# A minibinder against a Prochlorococcus DUF4332 protein

The surface that this binder covers, on a DUF4332 domain-containing protein from Prochlorococcus, is a patch of leucine, isoleucine and aromatic side chains bordered by loops and arginines. The binder is a three-helix minibinder of 78 residues.

Target sequence: MNNKSLLKDLPKNFYQEEKILISNNIKTWDSLLSISDEEINHLIYGSLGSVRNLKRLKCIAYFICTLDIQLNEAALLMHSGLISNKAISRLTPQELVQKTGRFERILRTGRIPIIDLKKAHFLIEKAKKTLLDLPKSY

Starting binder sequence: MSKIEEAYNLHAELAKEVLEAADKSEKDEFQEVLVSYAFFIIYDIKDPEDFIEVLERIANYVDEEFKKMVEKIIKVLQ

Predicted structure:
């Protein structure tokens, strides 16, 4: 299990964003999650970083912090277009597996799917629990 | 530096180029998303042939200019 507190060991496509975050003393997933879109634009201005990539890292931070999952699992959810726990909570396990299996089917890596039916059920249950900690109007 | 590490670095260069293209156009984000997500697959690949297999699949989904970059990476792994 990755240390969900520390923002490190990112794939090289996030190299510039990682440097920007660390140089601005944003070193944990929790601290990245608290950064607004306005602050993201400020951090990127005049840099080699990408607003798109920094927003991706914020989405990853959201899933790591709220679902207590690994970096690669959070990245798969995010790249599959699942950007909130509400979106996940509305799916059946089969639908979640189908949505997150697209890249395996395209790339045909032979790897065991990161999110199988058992994991999908667990993620959906956990997403629902995070929503129960909020007012019922959500 | 190993073949795998060199290929990973070249994939990072590809990702930068595809990202810049997507930011200009917004019409063709899929190839950028695919290249970006591929990092999470190739990150722990240790066999050059497995890496080549992923790259050959990526080549089917990117514009011709990026396909040439993918082929360069495959050459490094061979």
């Amino acid at each position: 299990m990755n240390n969900k507190s520390l923002l490190k060991d990112l794939p090289k496509n996030f190299y510039q964003e990682e440097k920007i975050l660390i140089s601005n003393n944003i070193k944990t997933w929790d601290s990245l999650l608290s950064i607004s879109d306005e602050e993201i634009n400020h951090l990127i201005y005049g840099s080699l970083g990408s607003v798109r990539n920094l927003k991706r890292l914020k989405c990853i931070a959201y899933f790591i912090c709220t679902l207590d999952i690994q970096l690669n699992e959070a990245a798969l959810l995010m790249h599959s277009g699942l950007i909130s726990n509400k979106a996940i909570s509305r799916l059946t396990p089969q639908e979640l597996v189908q949505k997150t299996g697209r890249f395996e089917r395209i790339l045909r890596t032979g790897r065991i799917p990161i999110i199988d039916l058992k994991k999908a059920h667990f993620l959906i249950e956990k997403a629902k629990k995070t929503l129960l900690d909020l007012p019922k109007s959500y | 530096m190993s073949k795998i590490e060199e290929a990973y670095n070249l994939h990072a260069e590809l990702a930068k180029e595809v990202l810049e293209a997507a930011d200009k156009s917004e019409k063709d984000e899929f190839q950028e998303v695919l290249v970006s997500y591929a990092f999470f697959i190739i990150y722990d690949i240790k066999d050059p042939e497995d890496f080549i297999e992923v790259l050959e699949r990526i080549a089917n989904y990117v514009d011709e200019e990026f396909k040439k970059m993918v082929e360069k990476i495959i050459k490094v792994l061979q």

The binder's second helix lies across target L76, H79 and F103. Its first helix runs past target K12 and R52, and its third meets target I106 to R108. Each variant is compared with the baseline, the best design up to that point, which is at first the starting sequence. All structures and binding effects described here come from computation, not measurement.

## The central helix and its flanking arginines

Binding with F30D+D44E is predicted to worsen sharply. In the baseline, binder F30 rests against target R102 and I106, while binder D44, at the other end of helix 2, forms a salt bridge with target R111. The variant has no reliable bound structure. Trading an aromatic ring for a small acid is the more drastic change, but the pair does not separate the two effects.

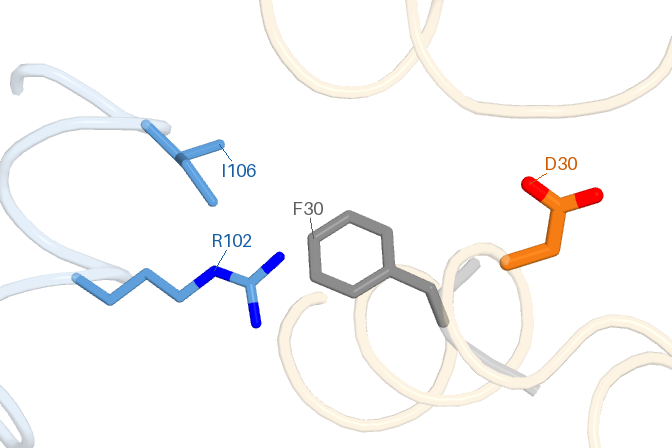
F30D overlaid on the baseline pose near target R102 and I106, with the old side chain gray, the new one orange and target residues blue. Here and below, any dashes link polar atoms that lie close in one sampled model; the description keeps to bonds found in a majority of the models.

The modelled grip of the V33S variant on the target loosens. Binder V33, in helix 2, sits against target H79 and F103. Serine still touches F103 and adds hydrogen bonds to target R56 and H79, while binder Y43 loses its contacts. The new bonds apparently do not repay the loss of valine's nonpolar surface.

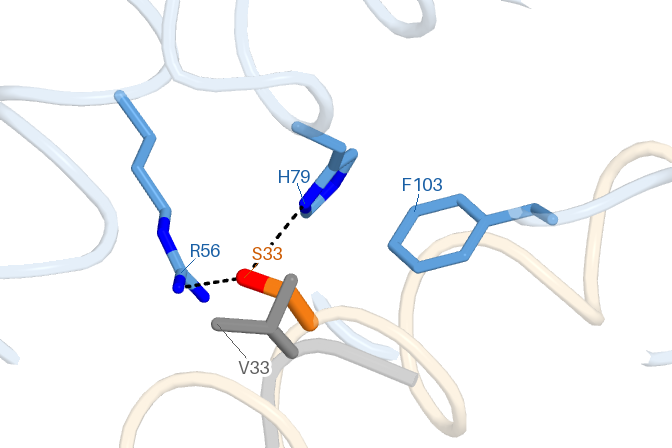
V33S with target R56, H79 and F103.

By the model's reckoning, the E5Q+Y37M variant is a far weaker binder than the baseline. Binder E5, in helix 1, has no lasting contact here, whereas Y37, in mid-helix 2, lies against target L76, H79 and F103. The variant cannot be placed on the target with confidence. Replacing a broad ring with flexible methionine is the likelier cause, though it is not tested alone.

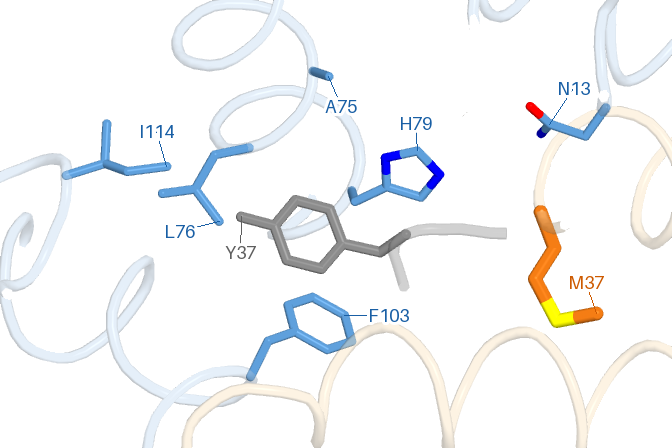
Y37M overlaid on the baseline pose, with target residues including L76, H79 and F103.

E29Q+R57W yields a binder expected to grip the target far less firmly than the baseline. Glutamine gives up the salt bridge from binder E29, in helix 2, to target R52. In helix 3, tryptophan keeps the arginine's contacts with target L107 and R108 and removes a positive charge close to R108. Any such relief seems outweighed, perhaps by the lost bridge or by binder Y43 disengaging.

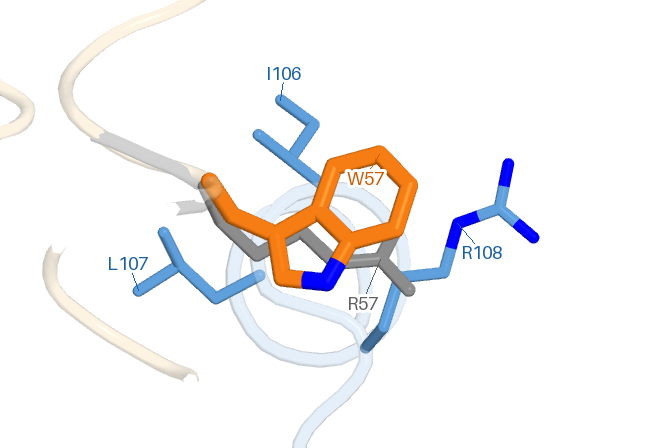
R57W with target I106, L107 and R108.

Predicted binding with E32D+Y43K improves. Both positions lie in helix 2. Binder E32 pairs with target R56, and the shorter aspartate pairs with both R52 and R56. Lysine at binder position 43 stays against target P11 but loses the tyrosine's hydrogen bond to the backbone of target D9. Wider charge pairing may help, although neither mutation is isolated. Both are carried into the new baseline.

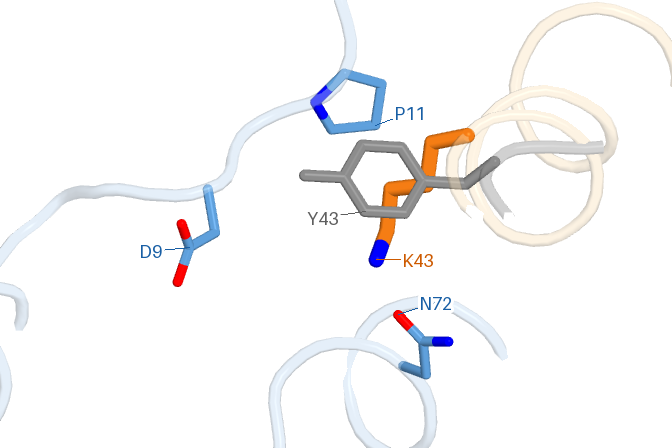
Y43K with target D9, P11 and N72.

## The target's D9–F14 loop

The computed grip of the N9I variant loosens. Binder N9, in helix 1, hydrogen-bonds to target K12, and isoleucine makes no steady contact in its place. A hydrocarbon side chain cannot accept a hydrogen bond from lysine, which plausibly explains the loss.

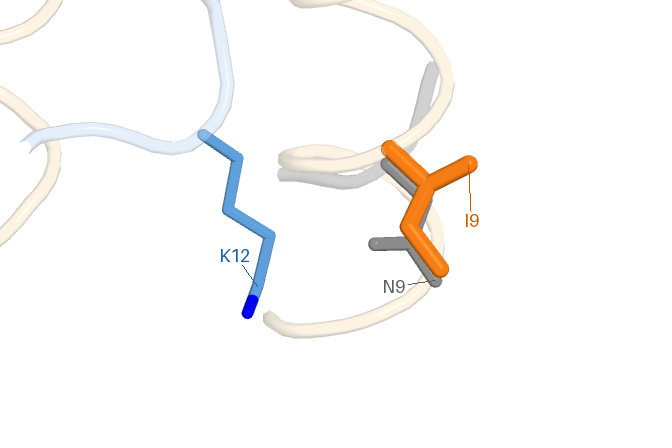
N9I with target K12.

The S36N+F39Q variant is modelled as a much weaker binder than the baseline. Along helix 2, binder S36 hydrogen-bonds to target H79, and binder F39 covers target P11 and N13. No dependable pose emerges for the variant. Asparagine may crowd a site that fits serine, or glutamine may sit poorly against the loop, and the pair cannot distinguish these explanations.

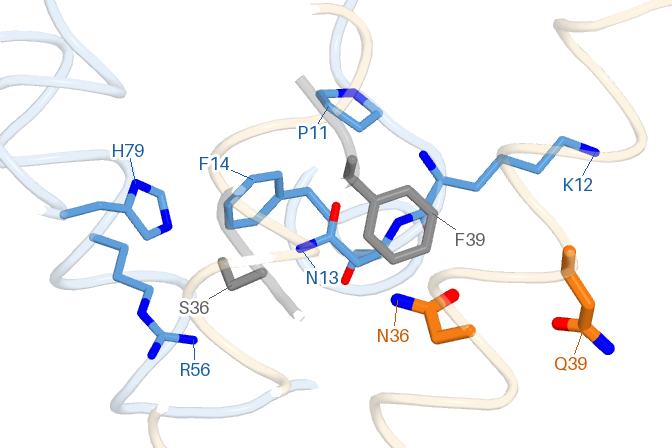
S36N and F39Q overlaid on the baseline pose, with target residues including P11, N13, R56 and H79.

F39Y+F40V gives a binder predicted to hold the target far less firmly than the baseline. Tyrosine preserves the contacts of binder position 39 with target P11 and N13. Its neighbour F40 reaches among target P11, F14, L71, A75 and H79, whereas valine meets only N72 and A75. Hydrogen bonds from binder S36 and Y37 to target H79 also disappear. An underfilled pocket is the most natural reading.

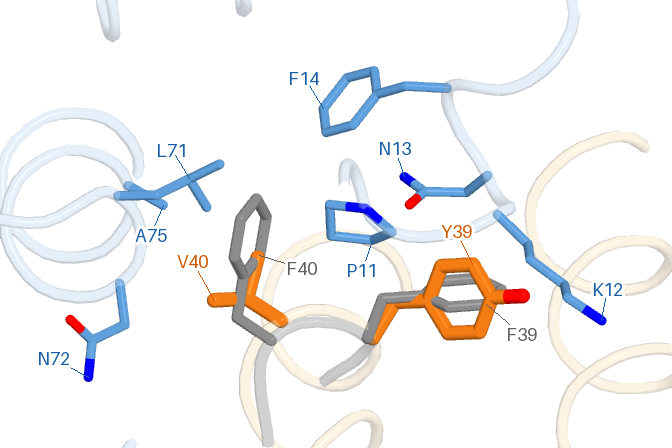
F39Y and F40V with target residues including P11, N13, F14, L71 and A75.

## Around target R52 and F103

Binding with A22D+L34V worsens greatly in the calculation. Binder position 22, in helix 1, hydrogen-bonds to target R52 through its backbone with either side chain. Binder L34, in helix 2, nestles against target F103, I106 and L107, but the shorter valine only grazes F103 and L107. Lost nonpolar packing probably matters most, though a cost from the added acid is not excluded.

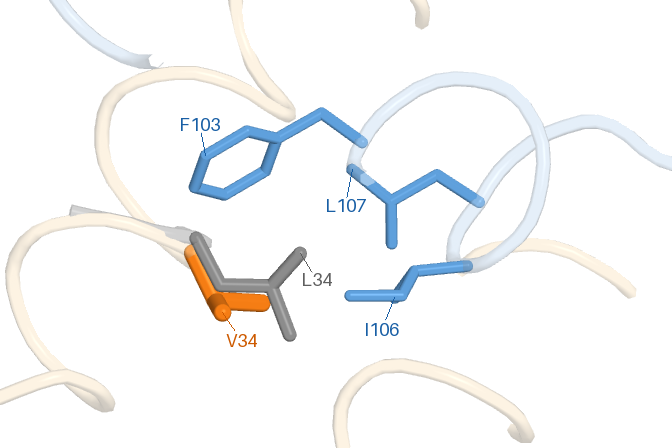
L34V with target F103, I106 and L107.

The grip of the D23E variant is predicted to loosen. Binder D23, in helix 1, forms a salt bridge with target R52. Glutamate instead lies along R52 and hydrogen-bonds to target S50, and the backbone bond from binder A22 to R52 is lost. The charge is unchanged, so the extra methylene seems to carry the carboxylate past its partner.

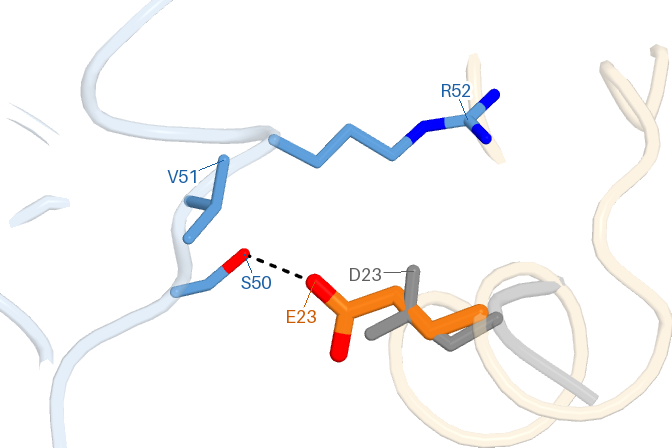
D23E with target S50, V51 and R52.

By the model's estimate, the F30R+F40Y variant is a weaker binder than the baseline. Binder F30 touches target R102, F103 and I106, while arginine finds no stable partner on this positively charged edge. Tyrosine at binder position 40 keeps target P11 and A75 and meets N72, but leaves F14, L71 and H79. Its hydroxyl may be unwelcome in a largely nonpolar pocket, and either mutation could contribute.

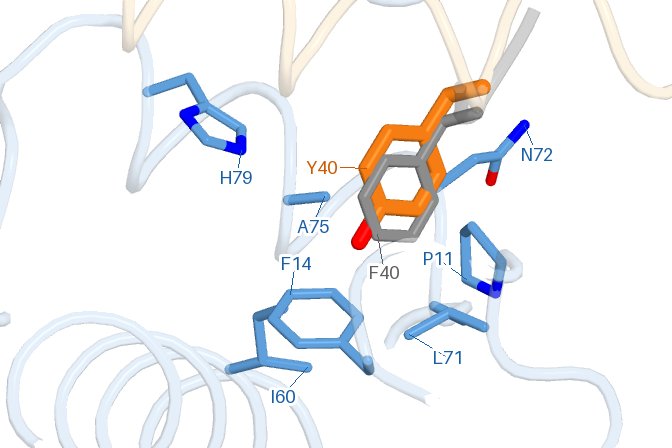
F40Y with target residues including P11, F14, L71, N72 and A75.

D32N+L34P yields a binder computed to grip far less firmly than the baseline. Neutral asparagine loses the salt bridges from binder D32 to target R52 and R56. Proline at binder position 34 retains target F103 but not I106 or L107, and the whole binder shifts on the target. Proline lacks the backbone hydrogen that a helix uses for bonding, so distortion may compound the lost charge pairing.

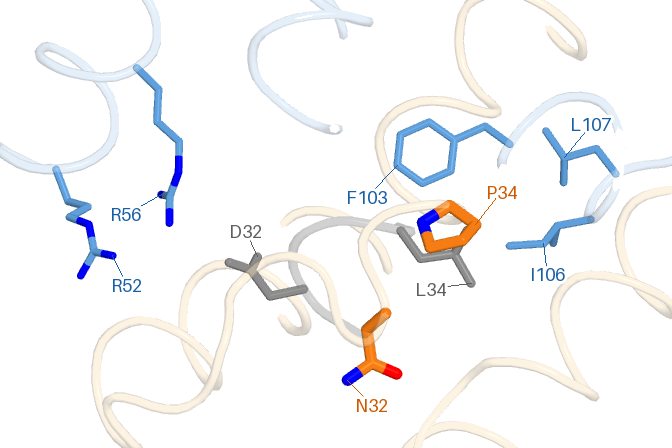
D32N and L34P with target R52, R56, F103, I106 and L107.

Binding with L34F is expected to worsen markedly. Like leucine, the binder's new phenylalanine touches target F103, I106 and L107. Nearby, however, binder Y37 loses its backbone hydrogen bond to target H79, and binder R57 no longer rests on target I106. These small changes do not fully explain so large a drop, but the ring may be too bulky to seat well.

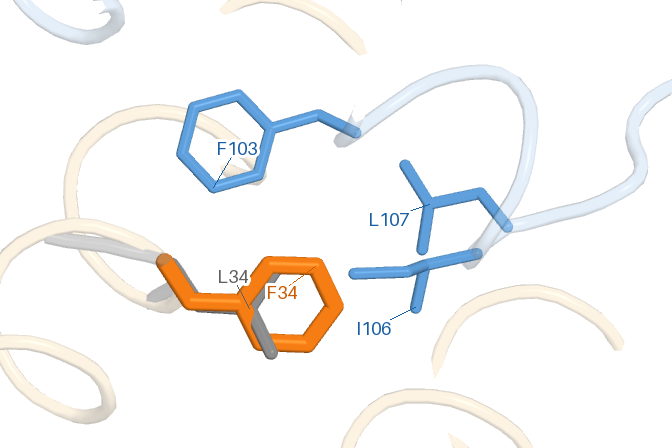
L34F with target F103, I106 and L107.

## The margins of the interface

The predicted grip of the Y8R+D28Y variant tightens. In helix 1, arginine stays against target K12 but loses the tyrosine's hydrogen bond to that residue's backbone. Binder position 28, in helix 2, has no persistent contact before or after. Elsewhere, binder N9 and L19 settle against target K12 and R52 respectively, and binder K43 hydrogen-bonds to target N72. The mutated residues' own contacts do not explain the gain. Both mutations join the baseline.

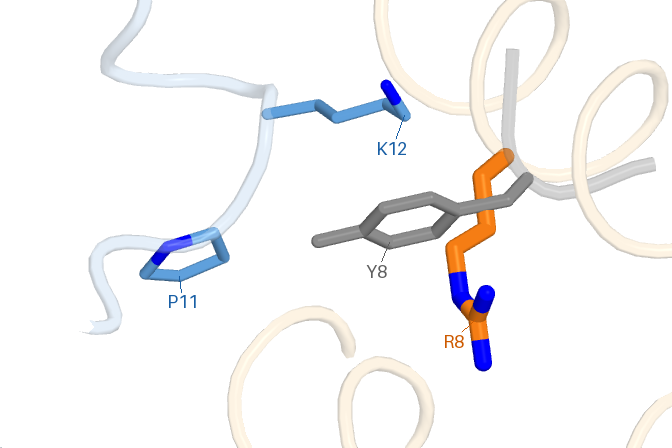
Y8R with target P11 and K12.

By the model's reckoning, the F39G variant is a stronger binder than the baseline. The binder's phenylalanine covers target P11 and N13, which glycine scarcely reaches. With the ring gone, binder H11, A12 and A15 all close onto target N13. This suggests that the ring, despite its own contacts, holds helix 1 away from the loop. F39G is carried forward.

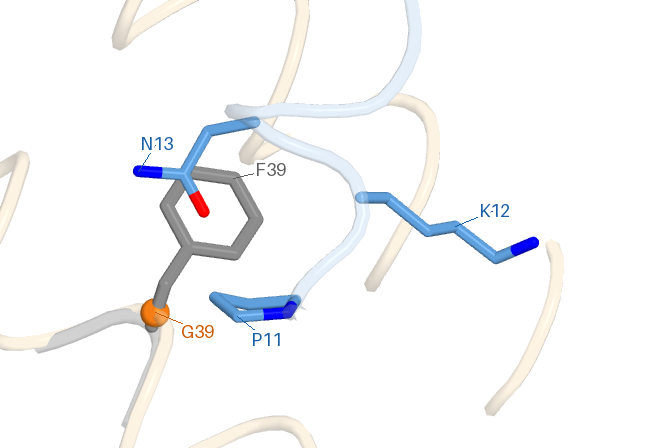
F39G with target P11, K12 and N13.

K43Y yields a binder predicted to grip about as firmly as the baseline. Binder K43 touches target D9 and P11 and hydrogen-bonds to target N72. The restored tyrosine lies along target D9, L10 and P11 and bonds to D9, while binder F40 and D44 lose their bonds to N72. Gains and losses appear to cancel, and lysine stays.

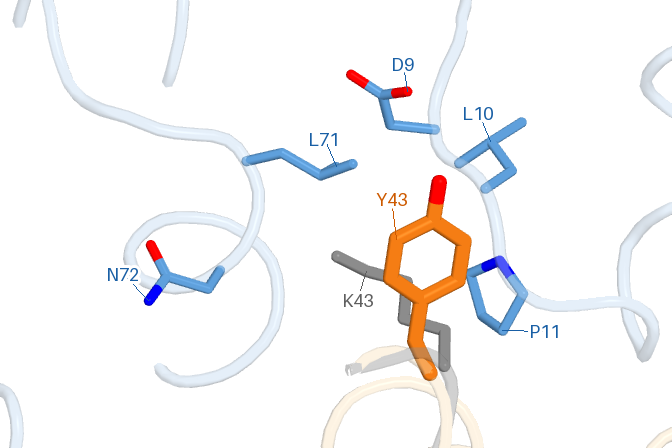
K43Y with target D9, L10, P11, L71 and N72.

Computed binding with D32E+R57G holds roughly level. Either acid at binder position 32 bridges target R52 and R56 in this setting. Binder R57 hydrogen-bonds to the backbone of target R105 and I106 and rests on I106 and L107, whereas glycine only brushes I106. Binder A38 and V54 come against target L107, which may compensate. Neither mutation is kept.

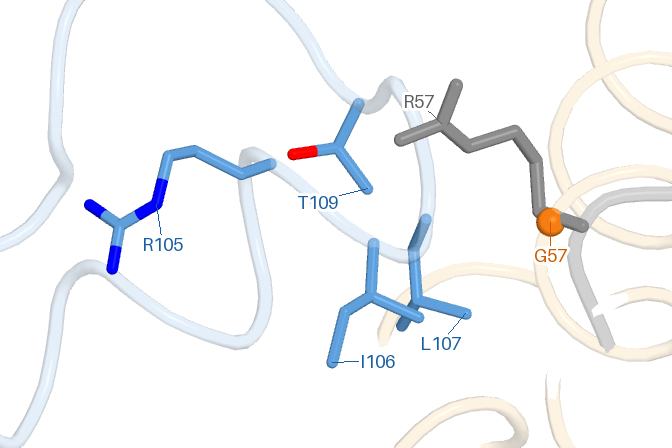
R57G with target R105, I106, L107 and T109.

## The interface as a whole

The best design of the series carries Y8R+D28Y+E32D+F39G+Y43K. It is predicted to bind far better than the starting design, and its interface is modelled with confidence.

Final binder sequence: MSKIEEARNLHAELAKEVLEAADKSEKYEFQDVLVSYAGFIIKDIKDPEDFIEVLERIANYVDEEFKKMVEKIIKVLQ

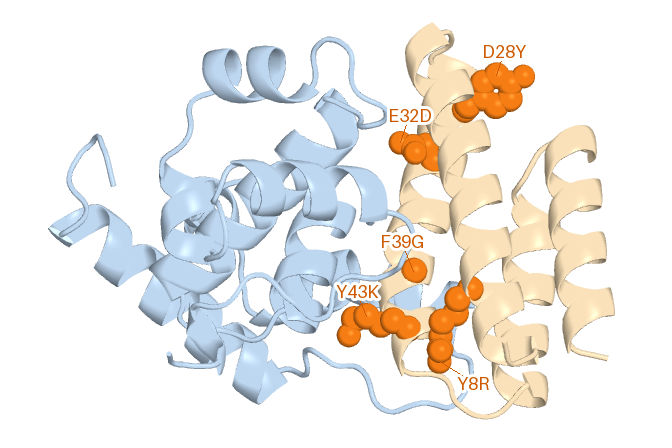
The final complex, with the target pale blue, the binder pale orange and side chains that differ from the start as orange spheres.

The predictions favor a central helix with a closely fitted nonpolar face. The clearest cases are binder V33 against target H79 and F103, where serine does worse, and binder L34 against target F103, I106 and L107, where phenylalanine does far worse, as do pairs containing valine or proline. Evidence from paired mutations also supports keeping the binder's aromatic F30, Y37 and F40, and its small, polar S36 beside target H79.

Around this core, the predictions favor acids at binder positions 23, 29 and 32, facing target R52 and R56. Reach matters at 23, where aspartate is preferred, while 32 appears able to take either acid. Pairs that replace the acid at 29 or 32 with an amide fare badly.

Along the target's D9–F14 loop, the favored binder residues are a hydrogen-bonding asparagine rather than isoleucine at 9, and glycine rather than phenylalanine at 39, which seems to let helix 1 approach target N13. Binder position 43 accepts lysine or tyrosine, and R8 and Y28 are supported only as a pair. On these predictions, the changes to avoid are resizing the core side chains or making them polar, neutralizing the acids that face R52 and R56, and placing bulk between helix 1 and the target's loop.